# Mutating a nanobody against ketohydroxyglutarate aldolase

Target, ketohydroxyglutarate aldolase (possibly a single domain): MSGAEVHVYVITISTQHPLEPVVSELQSRGLQVKQVLAALGQVIGEGSEDVAEKLRGISAVESVDAQQQYRALDDDA

Starting nanobody: DVQLVESGGGLVQPGGSLRLSCAASGFTSNDYVVGWFRQAPGKEREFIGAIDLSLGIIFYAVSVKGRFTISRDNSKNTLYLQMNSLRPEDTAVYYCAALFTGEQSVSEDEIYWGQGTLVTVSS

Backbone model:
Amino acid sequence: MSGAEVHVYVITISTQHPLEPVVSELQSRGLQVKQVLAALGQVIGEGSEDVAEKLRGISAVESVDAQQQYRALDDDA
Amino acid sequence: DVQLVESGGGLVQPGGSLRLSCAASGFTSNDYVVGWFRQAPGKEREFIGAIDLSLGIIFYAVSVKGRFTISRDNSKNTLYLQMNSLRPEDTAVYYCAALFTGEQSVSEDEIYWGQGTLVTVSS
């Protein structure tokens, strides 16, 4: 039931590749794409750690980094 | 209109730290990525890192990961870049920039730039 956790990842794409085919490949590997930042060469998406590992095998992918969520200062009590 | 004003640049020794500020205003929605770029003399402009306001996510270029941290204050109108373990190759003009992320009409003219603040890392 709860074996695979879903995390947000930022995927950095090589500037040598057209972004659209790479985004399609990310999706086919199981990434749920949330946003494509074409001007930055970055894709933000959700997936399990297993998905992230598969994405690292794609030649156009320079890095796959789990994101730390931005947080307002301090939780309230 | 979107306005971005950087501050905090200066001279710092290698291994030192410096915090840059970006006062950002004029956003009418959360459809922006706001972040930092730099341009060293004779080089092309380089992406450093940004916060995606709609997703609440902070991300960094590989070259600075682990050394630079982006944060935002409680008012959410000031973005900070904390730079640690500075090296001479970090010498550059640092720019705050806002990138409109609306899917239907994104163009290069939709990037808003600050004036830049100079950081010099030198002994």

The site includes a strand surface bearing target V8, V10, Q35, L37, Q42 and I44, flanked by helical A39 and L40 and a loop containing Y70. The nanobody's CDR2 covers the strands and loop, while its framework and CDR3 meet target L40. Numbering is sequential along each chain, without an antibody scheme. Every structure and binding outcome here is computed rather than measured.

## Mutant 1

What does G56->N/F59->W do to the starting design?

Prediction: The modelled interaction gets stronger, and this becomes the running best. In CDR2, tryptophan keeps contact with target V10, L37 and Q42, trades L40 for I44, and hydrogen-bonds to Q42, which a phenylalanine ring cannot do. Binder position 56 loses its backbone hydrogen bond to target Y70. Neither mutation is isolated.

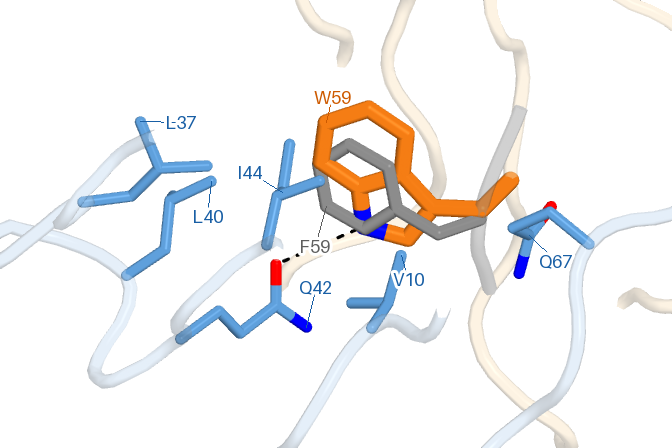
F59->W, old side chain gray and new orange, with target residues including V10, L37, Q42 and I44 in blue. Dashes in these pictures mark polar contacts in a single prediction; the text counts only contacts that most of the models share.

## Mutant 2

How does N56->Y/W59->H fare?

Prediction: Predicted affinity falls sharply, and no reliable pose emerges. Histidine may be too small and polar to replace tryptophan against target V10, L37 and I44, though the bulky tyrosine near target Y70 could also contribute.

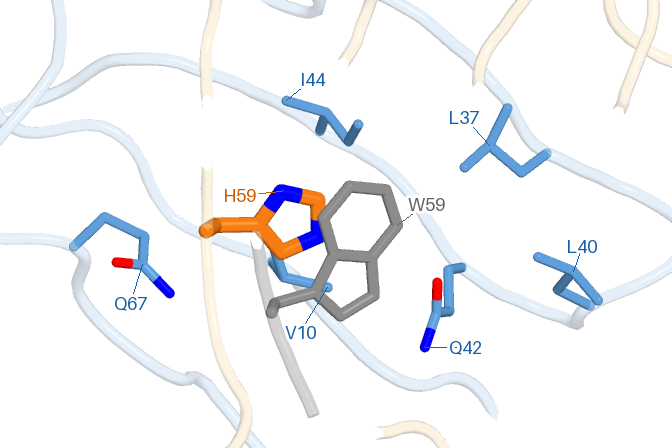
W59->H beside target V10, L37, Q42 and I44.

## Mutant 3

What follows from L55->I/I58->L/T101->R?

Prediction: The mutant is inferior by the score. Binder I55 retains target Q35 but loses K34 and I44, perhaps because it branches closer to the backbone. Binder position 58 still only grazes target Q67, while R101 in CDR3 replaces packing on target Q35 with a hydrogen bond.

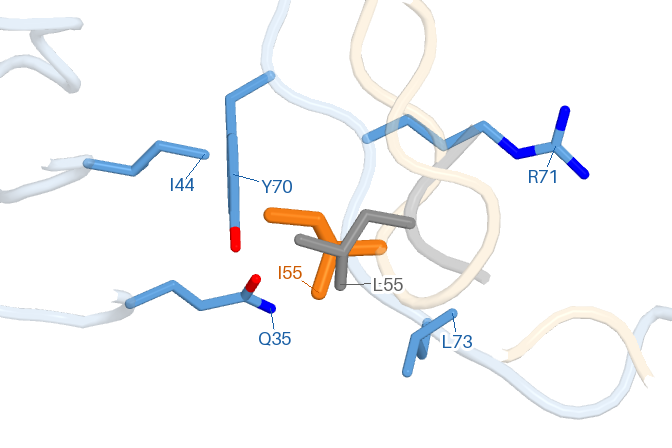
L55->I, the old binder overlaid on the new pose, near target Q35, I44 and Y70.

## Mutant 4

What does S105->I do in CDR3?

Prediction: Predicted affinity is about the same, so serine stays. Isoleucine rests against target V36, and binder Q104 gains a backbone hydrogen bond there. Binder I57 picks up target Q67, while binder L99 loses target A39. Added contacts need not improve a design.

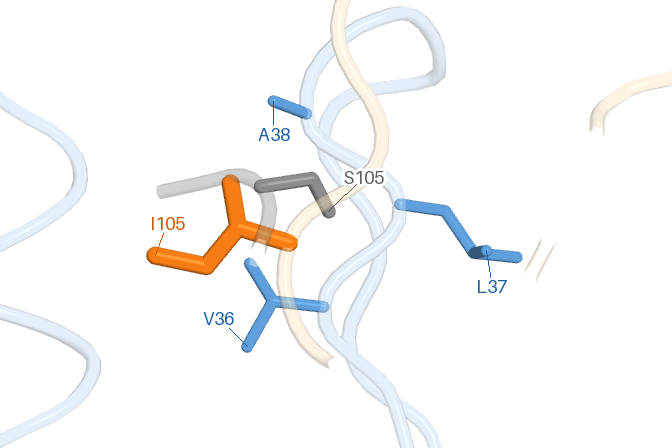
S105->I beside target V36, L37 and A38.

## Mutant 5

What about the neighbouring V106->S?

Prediction: The modelled interaction is essentially unchanged, and the running best stands. Valine only brushes target V36 and A38, and serine makes no lasting contact, suggesting that this side chain contributes little.

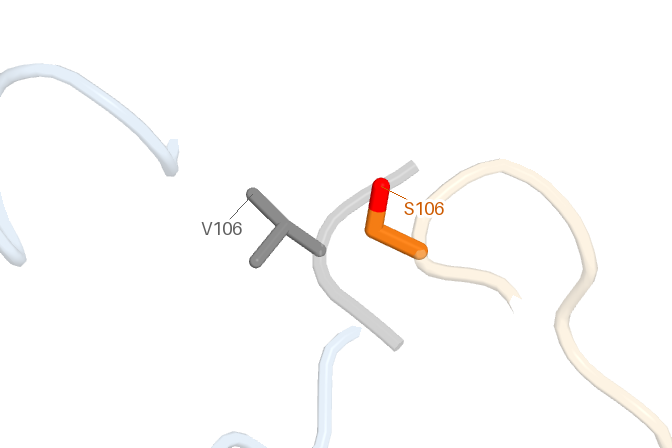
V106->S, the old binder overlaid on the new pose, with no target residue close enough to draw.

## Mutant 6

How does the interface respond to W59->D?

Prediction: The modelled interaction gets far weaker, with no dependable pose. Aspartate removes the broad ring covering target V10, L37 and I44. Burying a charge on that nonpolar patch is probably costly too.

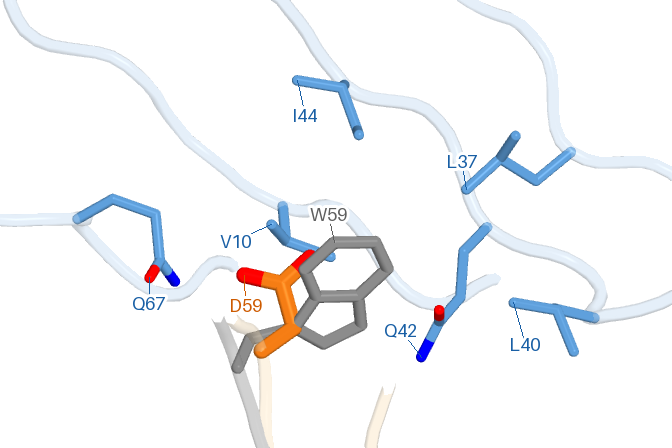
W59->D, overlaid on the earlier pose, near target V10, L37, Q42 and I44.

## Mutant 7

What is the effect of V33->W/L55->Y?

Prediction: This mutant is far inferior by the score and cannot be placed confidently. Beforehand, V33 in CDR1 touches target L37, and binder L55 lies against target K34, Q35 and I44. Either larger ring might crowd the strand surface.

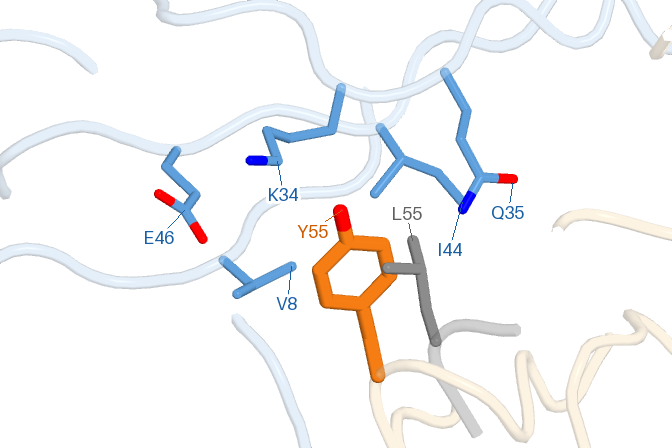
L55->Y among target V8, K34, Q35 and I44.

## Mutant 8

How does L55->M/I57->V/S105->L compare?

Prediction: Predicted affinity falls. Methionine keeps target K34 and I44 but leaves Q35, which also loses its hydrogen bond to binder S54. The shorter binder V57 exchanges target I44 for Q67, and binder L105 meets target V36. The CDR2 losses plausibly outweigh the additions.

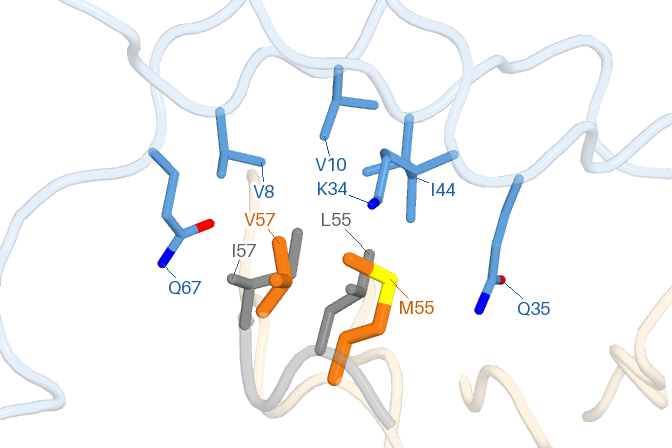
L55->M/I57->V near target V8, K34, I44 and Q67.

## Mutant 9

What happens with L55->M/L99->I/S107->F?

Prediction: Predicted affinity rises, and all three mutations carry forward. Where serine has no stable contact, F107 in CDR3 covers target L19, E20, V23 and V36, extending the interface onto a helix. Binder M55 trades target Q35 for V8 and gains a backbone hydrogen bond to target Q69. Binder I99 keeps target L40 but loses A39. Burying more nonpolar surface is a likely benefit, though the credit cannot be divided.

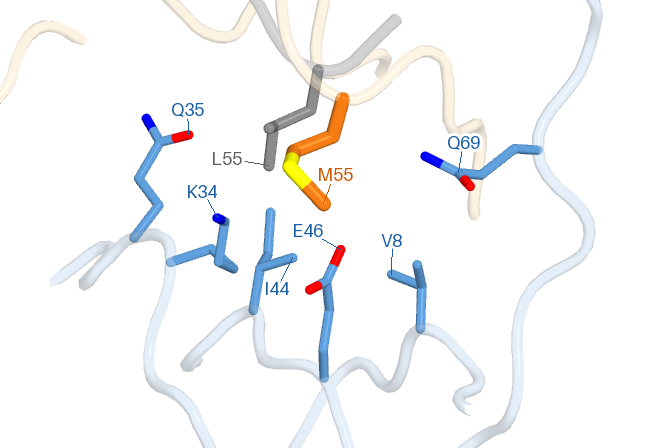
L55->M near target V8, K34, I44 and Q69.

## Mutant 10

Where does L53->Y/W59->Y stand?

Prediction: It is far inferior by the score. Binder position 53 makes no steady contact either way. Binder Y59 preserves the hydrogen bond to target Q42 and reaches Q67, but loses L37 and I44. This suggests that tryptophan's coverage matters beyond its hydrogen bond.

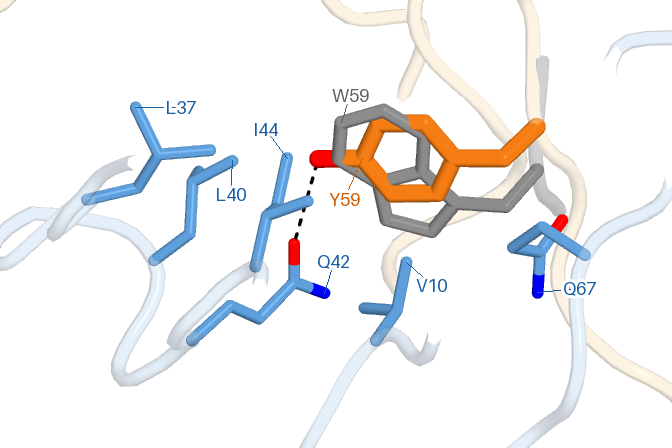
W59->Y beside target V10, L37, Q42, I44 and Q67.

## Mutant 11

What does I58->Y/D109->W change?

Prediction: The modelled interaction gets much weaker. Binder position 58 loses its packing on target Y70, and binder M55 and I57 lose their contacts with target Q69. In CDR3, W109 touches target A38 and A39 without aspartate's hydrogen bonds to their backbone. Either mutation could be responsible.

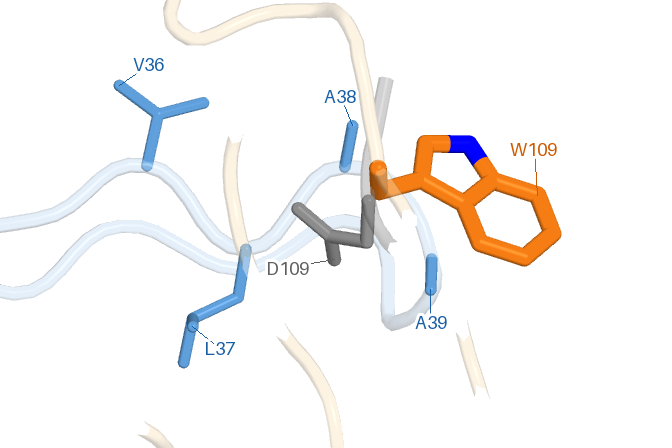
D109->W beside target L37, A38 and A39.

## Mutant 12

How does the charge reversal D109->K fare?

Prediction: It is superior by the score and becomes the running best. Lysine stays against target A38 and A39, giving up the backbone hydrogen bonds and contact with L37. Elsewhere, binder T101 meets target Q35, binder G102 pairs backbones with target V36, and binder Q104 hydrogen-bonds to target Q27. The benefit may come from how the whole CDR3 settles.

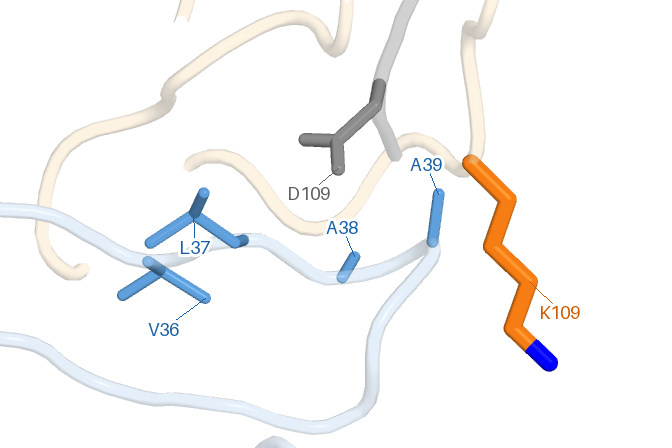
D109->K beside target V36, L37, A38 and A39.

## Mutant 13

What follows from I57->E?

Prediction: Predicted affinity falls steeply, leaving no trustworthy pose. The binder's isoleucine sits against target V8, I44, Q67 and Q69. Glutamate would probably have to shed water there without an opposite charge to compensate.

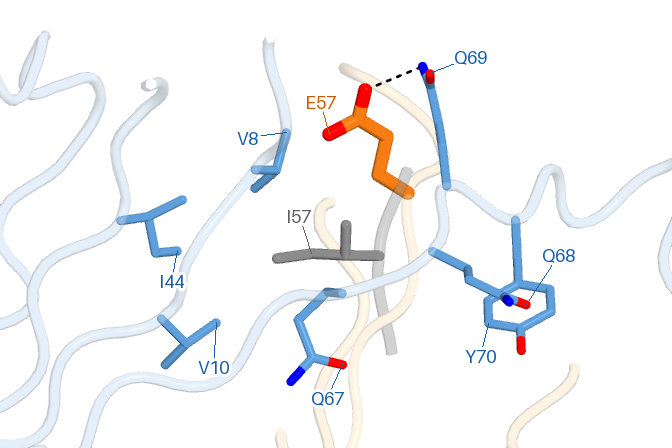
I57->E among target V8, I44, Q67 and Q69.

## Mutant 14

How does V33->W/L53->A/S54->G compare?

Prediction: By the score it is far inferior, and its placement is uncertain. Glycine removes the hydroxyl from a residue that hydrogen-bonds to target Q35, while binder L53 has little contact to lose. Tryptophan may crowd target L37, as suspected in mutant 7, but V33->W is not tested alone.

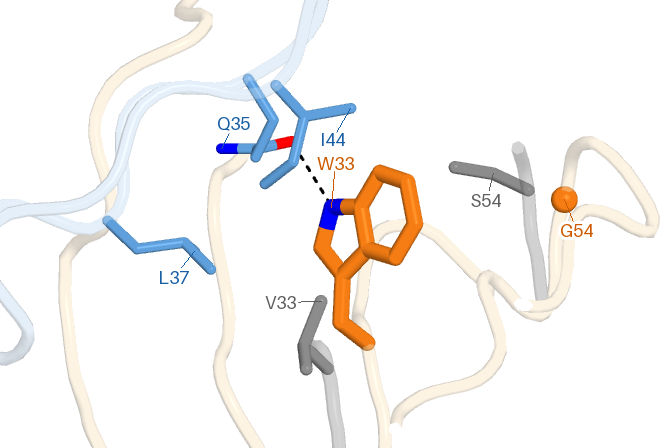
V33->W/S54->G near target Q35, L37 and I44.

## Mutant 15

What does K109->M do?

Prediction: The modelled interaction gets far weaker. Methionine touches target L37, A38 and A39, but the pose shifts, and binder M55, N56 and I57 lose contacts with target Q69 and Y70. Since lysine and aspartate both fare better, a charged tip may help maintain the orientation, although the local contacts do not show how.

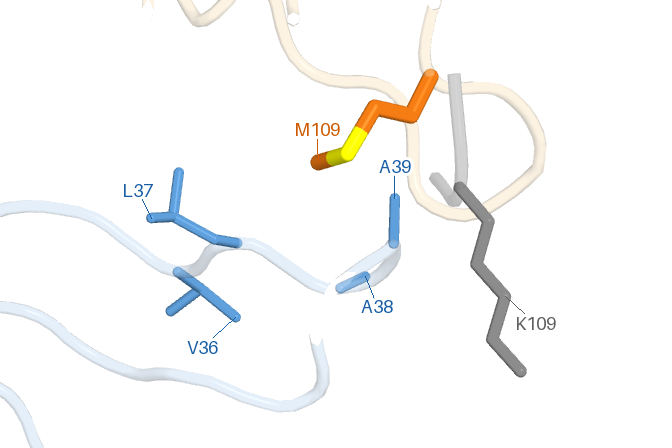
K109->M beside target L37, A38 and A39.

## Mutant 16

What is the result of M55->E/N56->F/K109->L?

Prediction: Predicted affinity falls a long way, with no convincing pose. Glutamate brings charge toward target V8 and I44, and leucine removes the charge at binder position 109. Phenylalanine replaces binder N56, which in the running best lies against target Y70 and has regained the backbone hydrogen bond. Any of these could contribute.

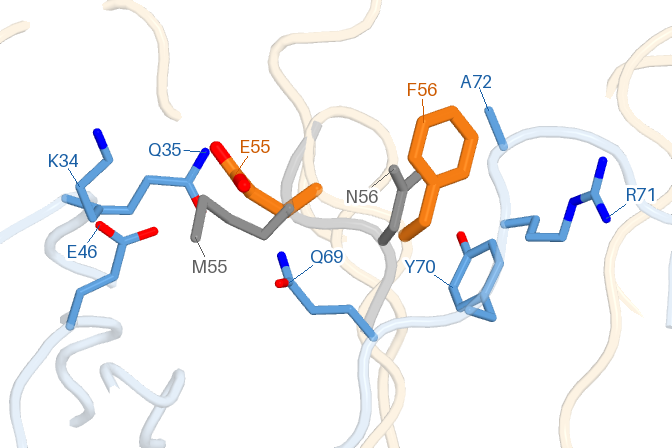
M55->E/N56->F, overlaid on the earlier pose, near target K34, E46, Q69 and Y70.

## Mutant 17

How does I57->V fare on its own?

Prediction: It is far inferior by the score. One carbon shorter, valine keeps target Q67 but loses V8, I44 and Q69. Hydrogen bonds to target Q69, V36 and Q27 also disappear, despite new contacts with Q35. Isoleucine's fit appears to support both CDR2 and CDR3.

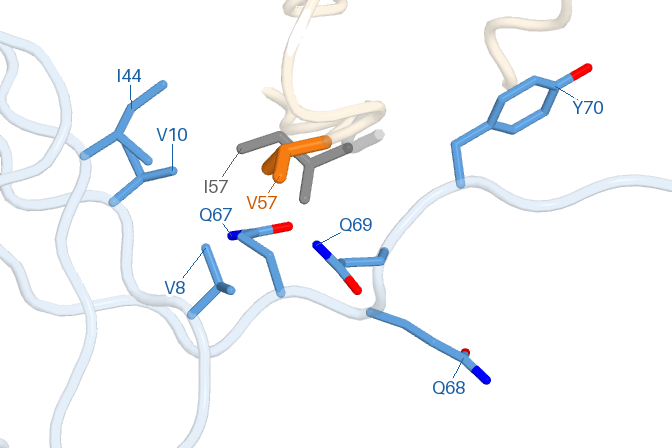
I57->V among target V8, I44, Q67 and Q69.

## Mutant 18

What happens with D52->F/M55->Q/K109->V?

Prediction: The modelled interaction gets much weaker, and the pose moves. Binder F52 rests on target Q35 and I44, but the polar Q55 only skims target K34 and Q69, and binder V109 loses steady contact. Binder S54 also loses its hydrogen bond to target Q35. The new ring apparently cannot offset these losses.

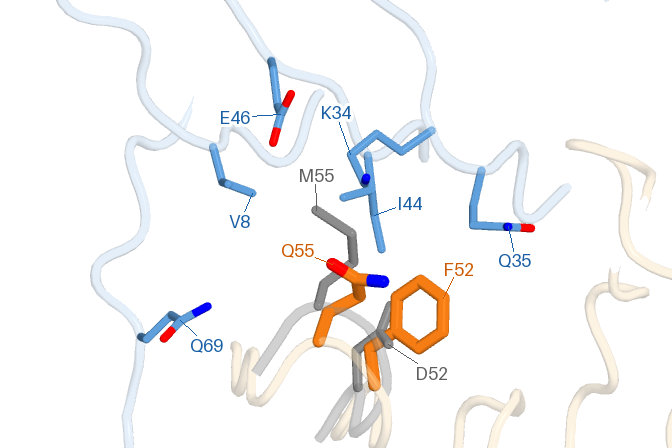
M55->Q/D52->F near target K34, Q35, I44 and Q69.

## What this target wants

The overall best is mutant 12, which carries L55->M/G56->N/F59->W/L99->I/S107->F/D109->K and is far superior to the start by the score.

Its sequence: DVQLVESGGGLVQPGGSLRLSCAASGFTSNDYVVGWFRQAPGKEREFIGAIDLSMNIIWYAVSVKGRFTISRDNSKNTLYLQMNSLRPEDTAVYYCAAIFTGEQSVFEKEIYWGQGTLVTVSS

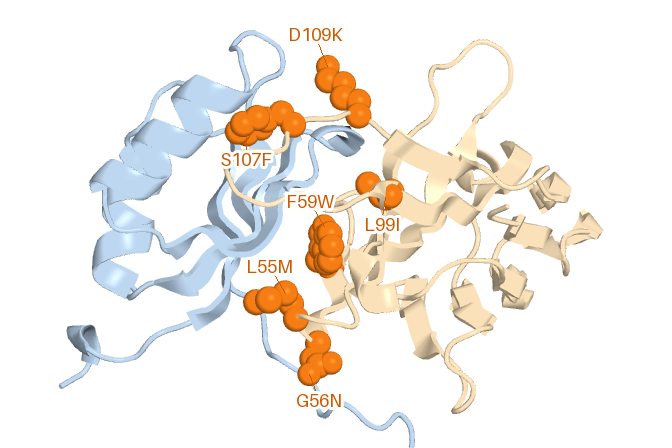
The whole final complex, target pale blue and binder pale orange, with side chains that differ from the start as orange spheres.

The predictions favor a closely fitted, largely nonpolar CDR2 over the target's strands. Binder W59 supplies a broad ring for target V10, L37 and I44, plus a hydrogen bond to Q42. Binder I57 supplies the reach to meet target V8 and I44. Single mutations support both choices. Flexible M55, and hydrogen bonds from binder S54 and N56 to target Q35 and Y70, complete this region, though their evidence comes from combined mutations.

In CDR3, the predictions favor lysine at 109 beside target A38 and A39 and, less certainly, aromatic F107 against target L19 and V23. Nonpolar binder F37, F47 and I99 surround target L40, while small binder V33 meets target L37.

The predictions argue against acidic residues at binder positions 57 and 59, shortening I57, and exchanging K109 for a nonpolar side chain such as methionine. Combined mutations also caution against smaller rings at 59, polar replacements at 55 and tryptophan at 33.